Mutational analysis of an antibody Fv designed against the FF domain of ZK1098.1

The binder covers a largely helical surface, mixing aromatic and charged side chains, on the FF domain of the Caenorhabditis elegans WW domain-containing protein ZK1098.1.

Target: RDKEKKEEDRKRDIAAFSHVLQSMEQITYKTTWAQAQRILYENPQFAERKDLHFMDKEDALTVFEDHIKQ

Starting design: VH: EVQLVESGGGLVQPGGSLRLSCAASGFTIGDHLMNWVRQAPGKGLEWVGEIDPIDNGGTTHYAESVKGRFTISRDDSKNSLYLQMNSLKTEDTAVYYCARFPVHVPEGASEDYRESPWGQGTTVTVSS VL: DIVMTQTPLSLSVTPGQPASISCKSSQSLLSQYGYSALNWVLQKPGQSPQRLIYEVSNRDSGVPDRFSGSGSGTDFTLKISRVEAEDVGVYYCMQLASSTTFGQGTKLEIK

Folding the sequences together gives this model.
């Protein structure tokens, strides 16, 4: 069903974004969300990642905030 | 110069199978999201499916009309993309293109990330 | 799937006159980074498709400035300020926000 597919996609997007953040040494506890967004969308390696560019914006912010608390 | 060249088209009976190839030059195919698009005679463009870059797990996505029958794959050592077509139907008759569609073009991106090449196409005819 | 609806499906234009093609998407094409994933593609007679415009309004290299794209959200427009004979072909809008889909195409002919 469309709702179950949407939730599976959402969880998958969250996990993928978390993994990307962990791989990026440029992202530190001092990095603001605006700075992180600029780093991400200016990086050619992520230019074709539909999952990252079109994921739920609030989910992306939540993942980012959890990442920098570490 | 980036380039895509399709091959493997031909005449096949309904229920048959065919494998299309797409050879890439001028860029590394595994770094990019790659697509297959088809065009039935006298009709518009129809997206068939895509394969993610290697660093996003090489995940595939398909149009509903081909899901379960077509499989996209990539051979990085040959810098080539493939479309395996099974259980072919007459409505699968089309010219098949491989193509790259950059979703976002960052400022300062190198030429090979900016370009949106299409191949010349290869013709598949499914007929009794 | 995001449905892309083009109007008109056919245009017959006198050389030197303007042309306008509308494309509407069933969902917003706006990314979380503020760009919209809407491209325009031209297929000239006997040729493979070629990208003309990316991210709504950015012309590809070699595309004349008489071509312009505009729009936001779900409503997009391609305009040709002065149609020339070399502009004949079929124009498609396409979205990249989800599983890629194309509009039906708009055939441009010289009258």
């Amino acid at each position: 069903r469309d709702k179950e597919k949407k939730e599976e996609d959402r969880k998958r997007d969250i996990a993928a974004f978390s993994h990307v953040l962990q791989s990026m040494e440029q992202i530190t506890y001092k990095t603001t969300w605006a700075q992180a967004q600029r780093i991400l969308y200016e990086n050619p390696q992520f230019a074709e990642r539909k999952d990252l560019h079109f994921m739920d914006k609030e989910d992306a912010l939540t993942v980012f905030e959890d990442h920098i608390k570490q | 110069e980036v380039q895509l060249v399709e091959s493997g088209g031909g005449l096949v009976q309904p229920g048959g199978s065919l494998r299309l190839s797409c050879a890439a030059s001028g860029f590394t195919i595994g770094d990019h999201l790659m697509n297959w698009v088809r065009q039935a005679p006298g009709k518009g463009l129809e997206w068939v499916g895509e394969i993610d870059p290697i660093d996003n797990g090489g995940t595939t996505h398909y149009a509903e009309s081909v899901k379960g029958r077509f499989t996209i794959s990539r051979d990085d050592s040959k810098n080539s993309l493939y479309l395996q077509m099974n259980s072919l139907k007459t409505e699968d008759t089309a010219v098949y293109y491989c193509a790259r569609f950059p979703v976002h073009v960052p400022e300062g991106a190198s030429e090979d990330y900016r370009e949106s090449p299409w191949g010349q196409g290869t013709t598949v005819t499914v007929s009794s | 799937d995001i449905v892309m609806t083009q109007t008109p499906l056919s245009l017959s234009v006198t050389p030197g006159q303007p042309a306008s093609i509308s494309c509407k998407s069933s969902q917003s094409l706006l990314s979380q980074y503020g760009y919209s994933a809407l491209n325009w593609v031209l297929q000239k007679p006997g040729q493979s498709p070629q990208r003309l415009i990316y991210e709504v309004s950015n012309r590809d290299s070699g595309v004349p400035d008489r071509f312009s794209g505009s729009g936001s959200g779900t409503d997009f427009t391609l305009k040709i300020s002065r149609v020339e004979a070399e502009d004949v072909g079929v124009y498609y809008c396409m979205q990249l926000a989800s599983s890629t889909t194309f509009g039906q195409g708009t055939k441009l002919e010289i009258k």

Numbering is sequential along each chain. Binder residues are marked VH or VL, and unmarked residues belong to the target. All structures and outcomes reflect a computational view of the interface, not laboratory measurements. Each variant is compared with its parent, the best design so far.

(1) VH E107P, VL Q32W and VL L96N are combined. Initially, VH E107 has no stable contact, VL Q32 hydrogen-bonds to the L52 and H53 backbone and touches K57, and VL L96 grazes K50 and F54. The mutations seem to help predicted binding, and this variant becomes the parent. VL W32 keeps the backbone bonds and packs against F17, W33, Q37, L40, F46, H53, M55, K57 and A60. VH P107 meets Y41 and E42, and the VL N96 backbone bonds to K50. Filling a largely hydrophobic pocket plausibly helps, although no mutation is isolated.

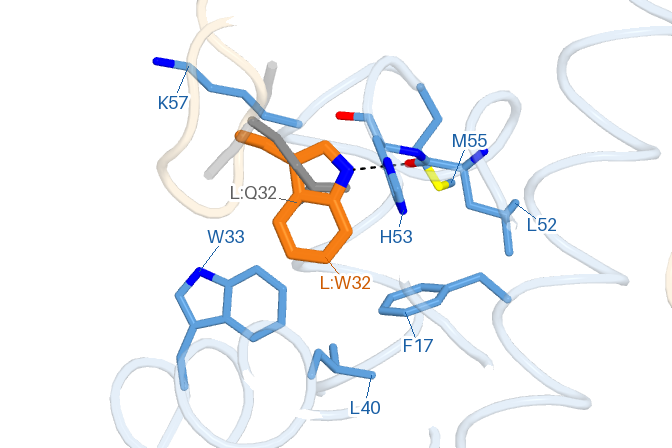
VL Q32W with F17, W33, L40 and K57 (old side chain gray, new orange, target residues blue). In every panel, a dashed line is a polar contact in that particular model; the text follows the consensus of the predictions, so the two can differ.

(2) VH P107R accompanies VL W32Q, VL Y35F and VL N96L. These replace the three newly installed residues and a tyrosine that bonds to H53 and touches F54. The predicted verdict is worsened binding. VL Q32 retains only K57 packing and a bond to the M55 backbone, while VL F35 cannot bond to H53. VH R107 pairs with E42 but approaches the like-charged R38. The emptied pocket is one likely cause.

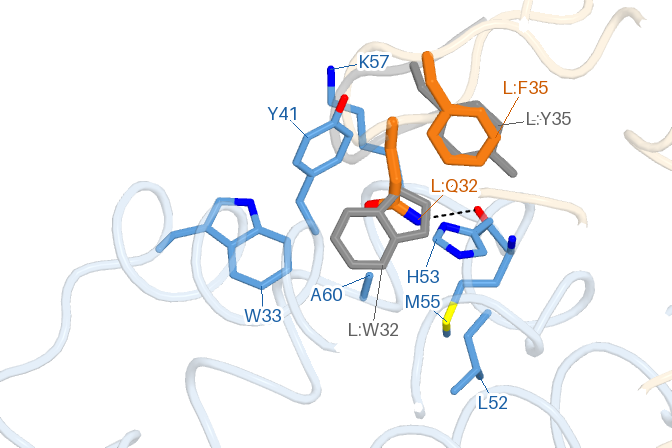
VL W32Q and VL Y35F with W33, Y41, H53 and K57.

(3) VH D31R, VH H32F and VH R114L join VL Y33F. The first two positions skim E48, the third has no stable contact, and VL Y33 lies against L40, Y41, F46 and H53, bonding to the last. This variant should bind more tightly than the parent, according to the prediction, and is carried forward. VL F33 loses the hydrogen bond but keeps the packing and adds Q37, while the VH positions remain peripheral. The hydroxyl appears dispensable, but the contacts do not clearly explain the gain.

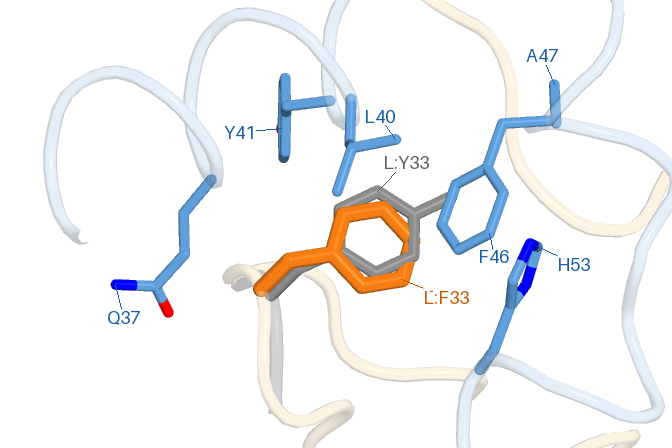
VL Y33F with Q37, L40, Y41, F46 and H53.

(4) VH P107F is combined with VL W32Q, VL G34W and VL A97S. In the parent, the proline touches Y41 and E42, the tryptophan fills the pocket, the glycine brushes Y41 and the alanine meets F54. This form is predicted to perform far worse than the parent. It cannot be placed reliably on the target, so its contacts are unknown. Lost pocket packing and crowding by the new aromatic groups are possible causes.

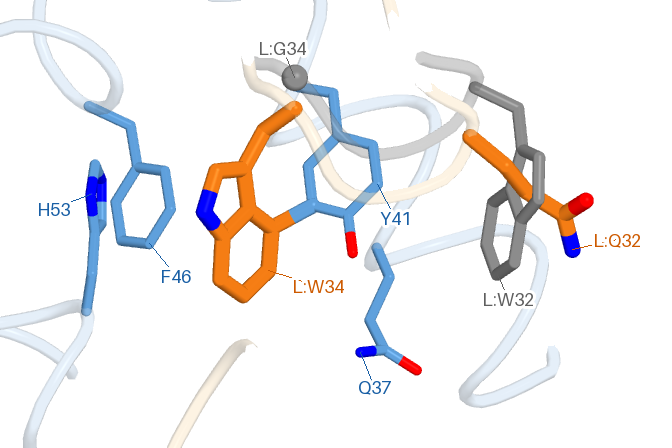
VL W32Q and VL G34W with Q37, Y41, F46 and H53, the parent overlaid on the variant's pose.

(5) VH F32H, VL W32Q, VL F33Y and VL N96L restore starting residues. The parent's residues respectively skim E48, fill the pocket, cover the L40 and Y41 patch, and bond to K50. With these reversions, modelled binding weakens sharply. VH H32 bonds to E48 and VL Y33 preserves the packing, but VL L96 loses the K50 bond and VL Q32 makes only hydrogen bonds, to Q37 and L52. Polar contacts apparently cannot replace the buried ring.

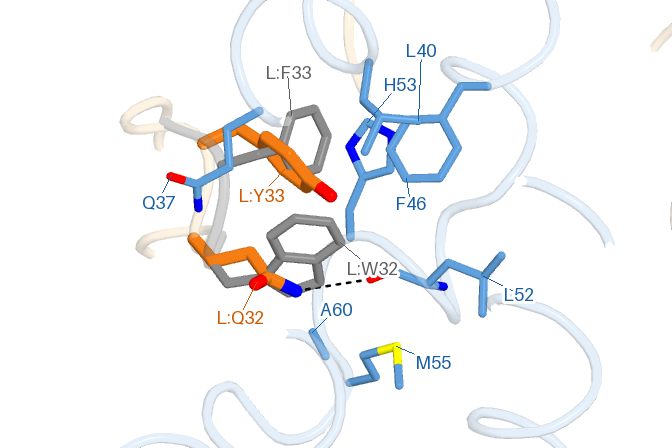
VL W32Q and VL F33Y with Q37, L40, F46 and L52.

(6) VH L33I, VL W32M, VL N96L and VL S99R alter the pocket residue and three residues contacting K50. The set seems to hurt predicted binding severely. VL M32 reaches F17, W33, K57 and A60 but misses L40 and F46. VH I33 and VL L96 still engage K50, whereas VL R99 loses its backbone bond. A flexible methionine probably fills the pocket less completely than tryptophan.

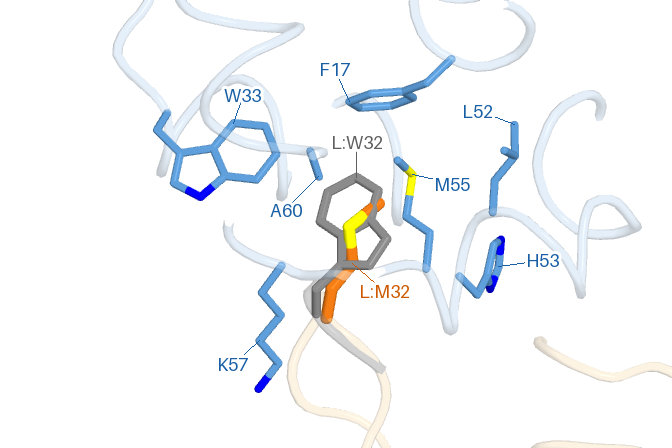
VL W32M with F17, W33, K57 and A60.

(7) VH Y113M alone changes a CDR-H3 residue resting on P44. Computed binding is slightly improved, and the variant becomes the parent. Methionine keeps the P44 contact, and the VL W32 backbone gains a bond to Q37. Nonpolar contact without an aromatic ring appears sufficient here.

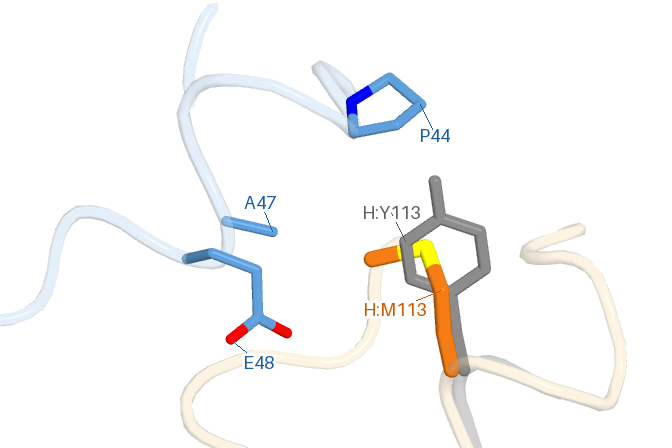
VH Y113M with P44, A47 and E48.

(8) VH H104Y is combined with VL F33S and VL T100Y. The histidine contacts Y41 and A47, the phenylalanine spans Q37, L40, Y41, F46 and H53, and the threonine grazes K50. The variant is expected to bind far less tightly than the parent. Both tyrosines add packing, but VL S33 reaches only H53, and VH D52 and VH E64 approach the like-charged D51 and D2. Uncovering the hydrophobic patch probably contributes, even with VL W32 retained.

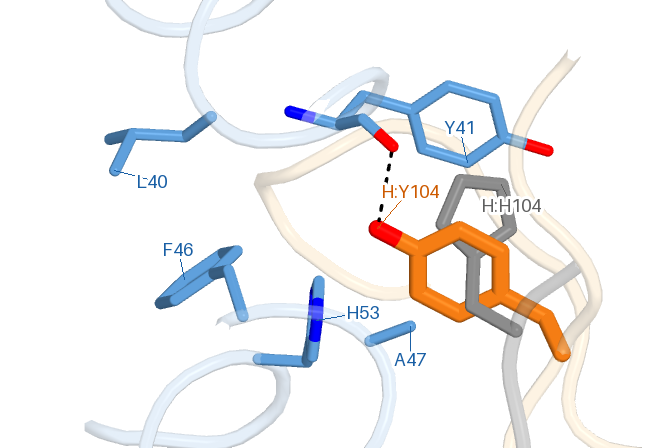
VH H104Y with Y41, A47 and H53.

(9) VH E50Q neutralizes the CDR-H2 residue that forms a salt bridge with K50. This form is modelled as performing on a par with the parent, which is retained. The glutamine scarcely reaches K50. The salt bridge may contribute little overall, perhaps because pairing charges requires stripping water from them.

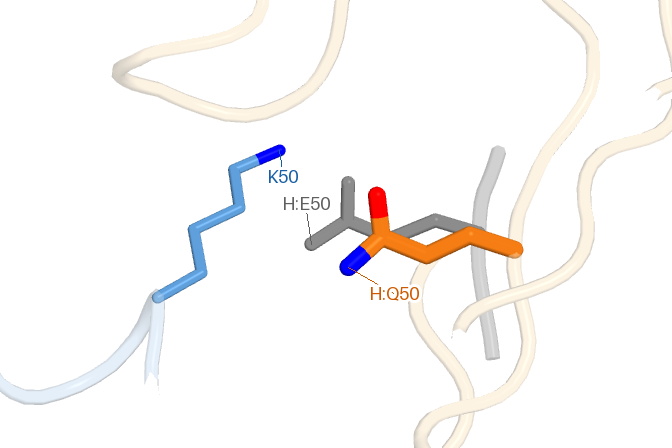
VH E50Q with K50.

(10) VL W32L, VL N96L and VL S99K replace the pocket tryptophan and two residues whose backbones bond to K50. With these mutations, predicted binding weakens. VL L32 packs against H53, M55 and K57 but misses F17, W33 and F46. VL L96 keeps its bond, while VL K99 disengages. Leucine seems too small for the pocket, and lysine may be unwelcome near K50.

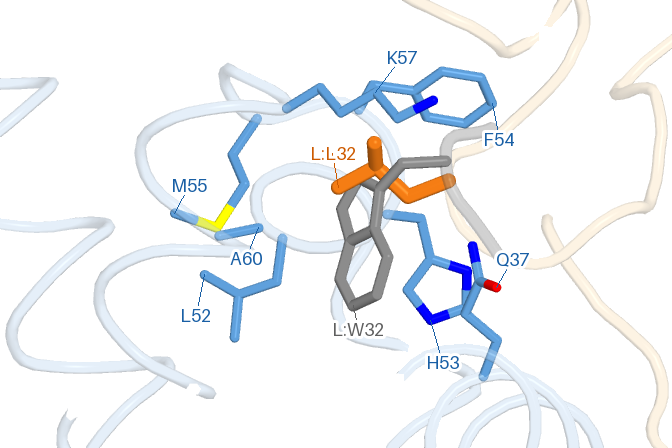
VL W32L with Q37, H53, M55 and K57.

(11) VL W32N, VL N96D and VL T100Y change the pocket residue, a backbone partner of K50 and a threonine at the edge of that lysine. The combination appears to hurt computed binding. VL N32 hydrogen-bonds to Q37, L52, H53 and M55 but packs only against H53, and the other two positions keep similar contacts. This suggests that the pocket rewards nonpolar bulk over extra hydrogen bonds.

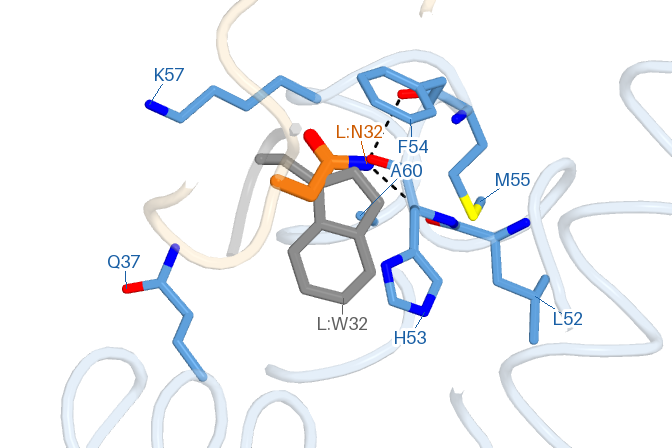
VL W32N with Q37, L52, H53 and M55.

(12) VL W32M, VL Y35D and VL S99D replace the pocket residue, the tyrosine on H53 and F54, and a serine bonded to K50. The predicted verdict is greatly worsened binding. VL M32 now packs only against M55, VL D35 shifts to Y41, and VL D99 has no stable contact. Losing two aromatic side chains from CDR-L1, along with both CDR-L3 bonds to K50, probably loosens the interface.

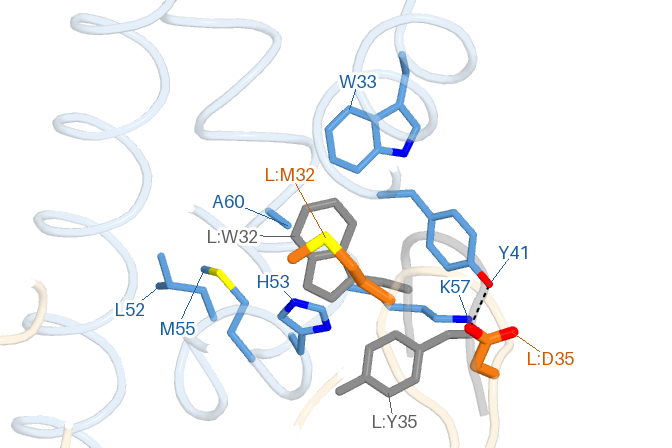
VL W32M and VL Y35D with W33, Y41, H53 and M55.

(13) VL A97M enlarges a CDR-L3 residue touching F54. The variant is expected to bind about as well as the parent and is not carried forward. Methionine still meets F54, which gains contact with VL W32 but loses it with VL A37. The extra bulk seems merely to redistribute packing.

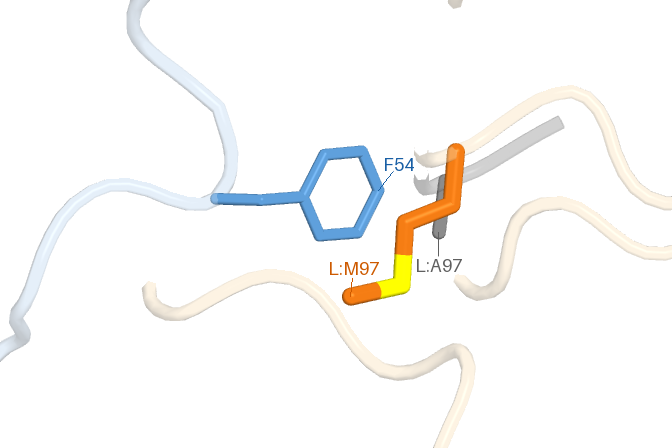
VL A97M with F54.

(14) VL S31A, VL W32I and VL N96L alter a serine lying against H53 and F54, the pocket residue and a backbone partner of K50. This form is predicted to perform far worse than the parent. VL A31 and VL L96 preserve their contacts, but VL I32 packs only against W33, H53, M55 and K57. Hydrogen bonds from VH N56 to R49 and D51, and from VH H104 to Y41, also disappear. A poorer pocket fit may unsettle both chains.

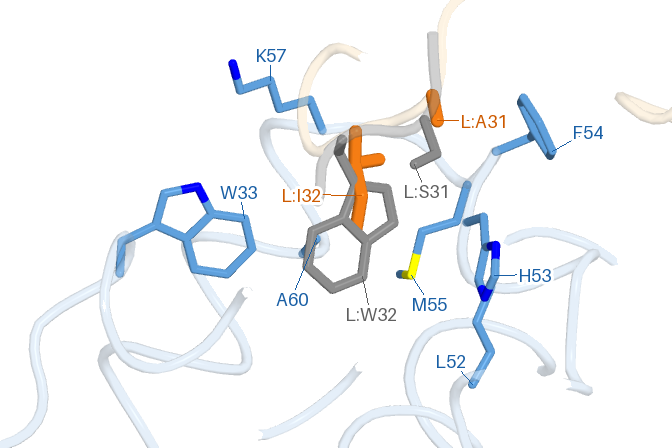
VL W32I and VL S31A with W33, H53, F54 and K57.

The best design is variant 7, which has a confidently modelled interface and is predicted to bind far better than the starting design. It carries VH D31R, VH H32F, VH E107P, VH Y113M, VH R114L, VL Q32W, VL Y33F and VL L96N.

Final design: VH: EVQLVESGGGLVQPGGSLRLSCAASGFTIGRFLMNWVRQAPGKGLEWVGEIDPIDNGGTTHYAESVKGRFTISRDDSKNSLYLQMNSLKTEDTAVYYCARFPVHVPPGASEDMLESPWGQGTTVTVSS VL: DIVMTQTPLSLSVTPGQPASISCKSSQSLLSWFGYSALNWVLQKPGQSPQRLIYEVSNRDSGVPDRFSGSGSGTDFTLKISRVEAEDVGVYYCMQNASSTTFGQGTKLEIK

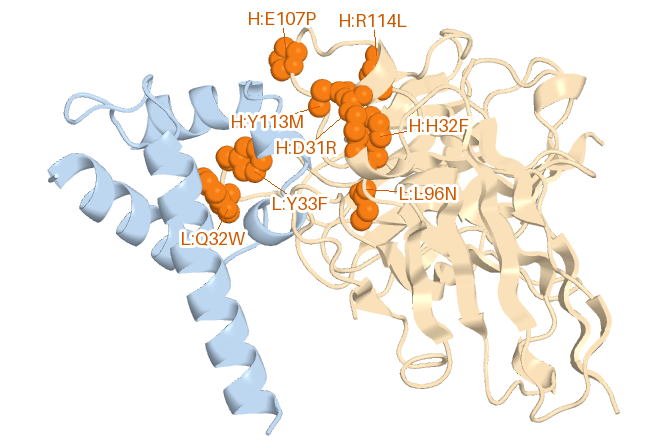
The final complex, with the target pale blue, the binder pale orange and side chains that differ from the start as orange spheres.

The predictions favor an aromatic CDR-L1: VL W32 in the pocket lined by F17, W33, L40 and F46, VL F33 across L40 and Y41, and VL Y35 on H53 and F54. Every variant that replaces the tryptophan fares worse, although each carries other mutations too. In CDR-H3, the favored design places VH H104, VH P106 and VH P107 over Y41, E42 and A47, with nonpolar VH M113 on P44. K50 is held by VH L33, VH V103, VH E50 and the backbones of VL N96 and VL S99, though the VH E50 charge appears optional. Enlarging VL A97 to methionine brings no predicted gain. The predictions disfavor combinations that put smaller aliphatic or polar residues at VL 32, small polar residues at VL 33 or VL 35, or either charge at VL 99.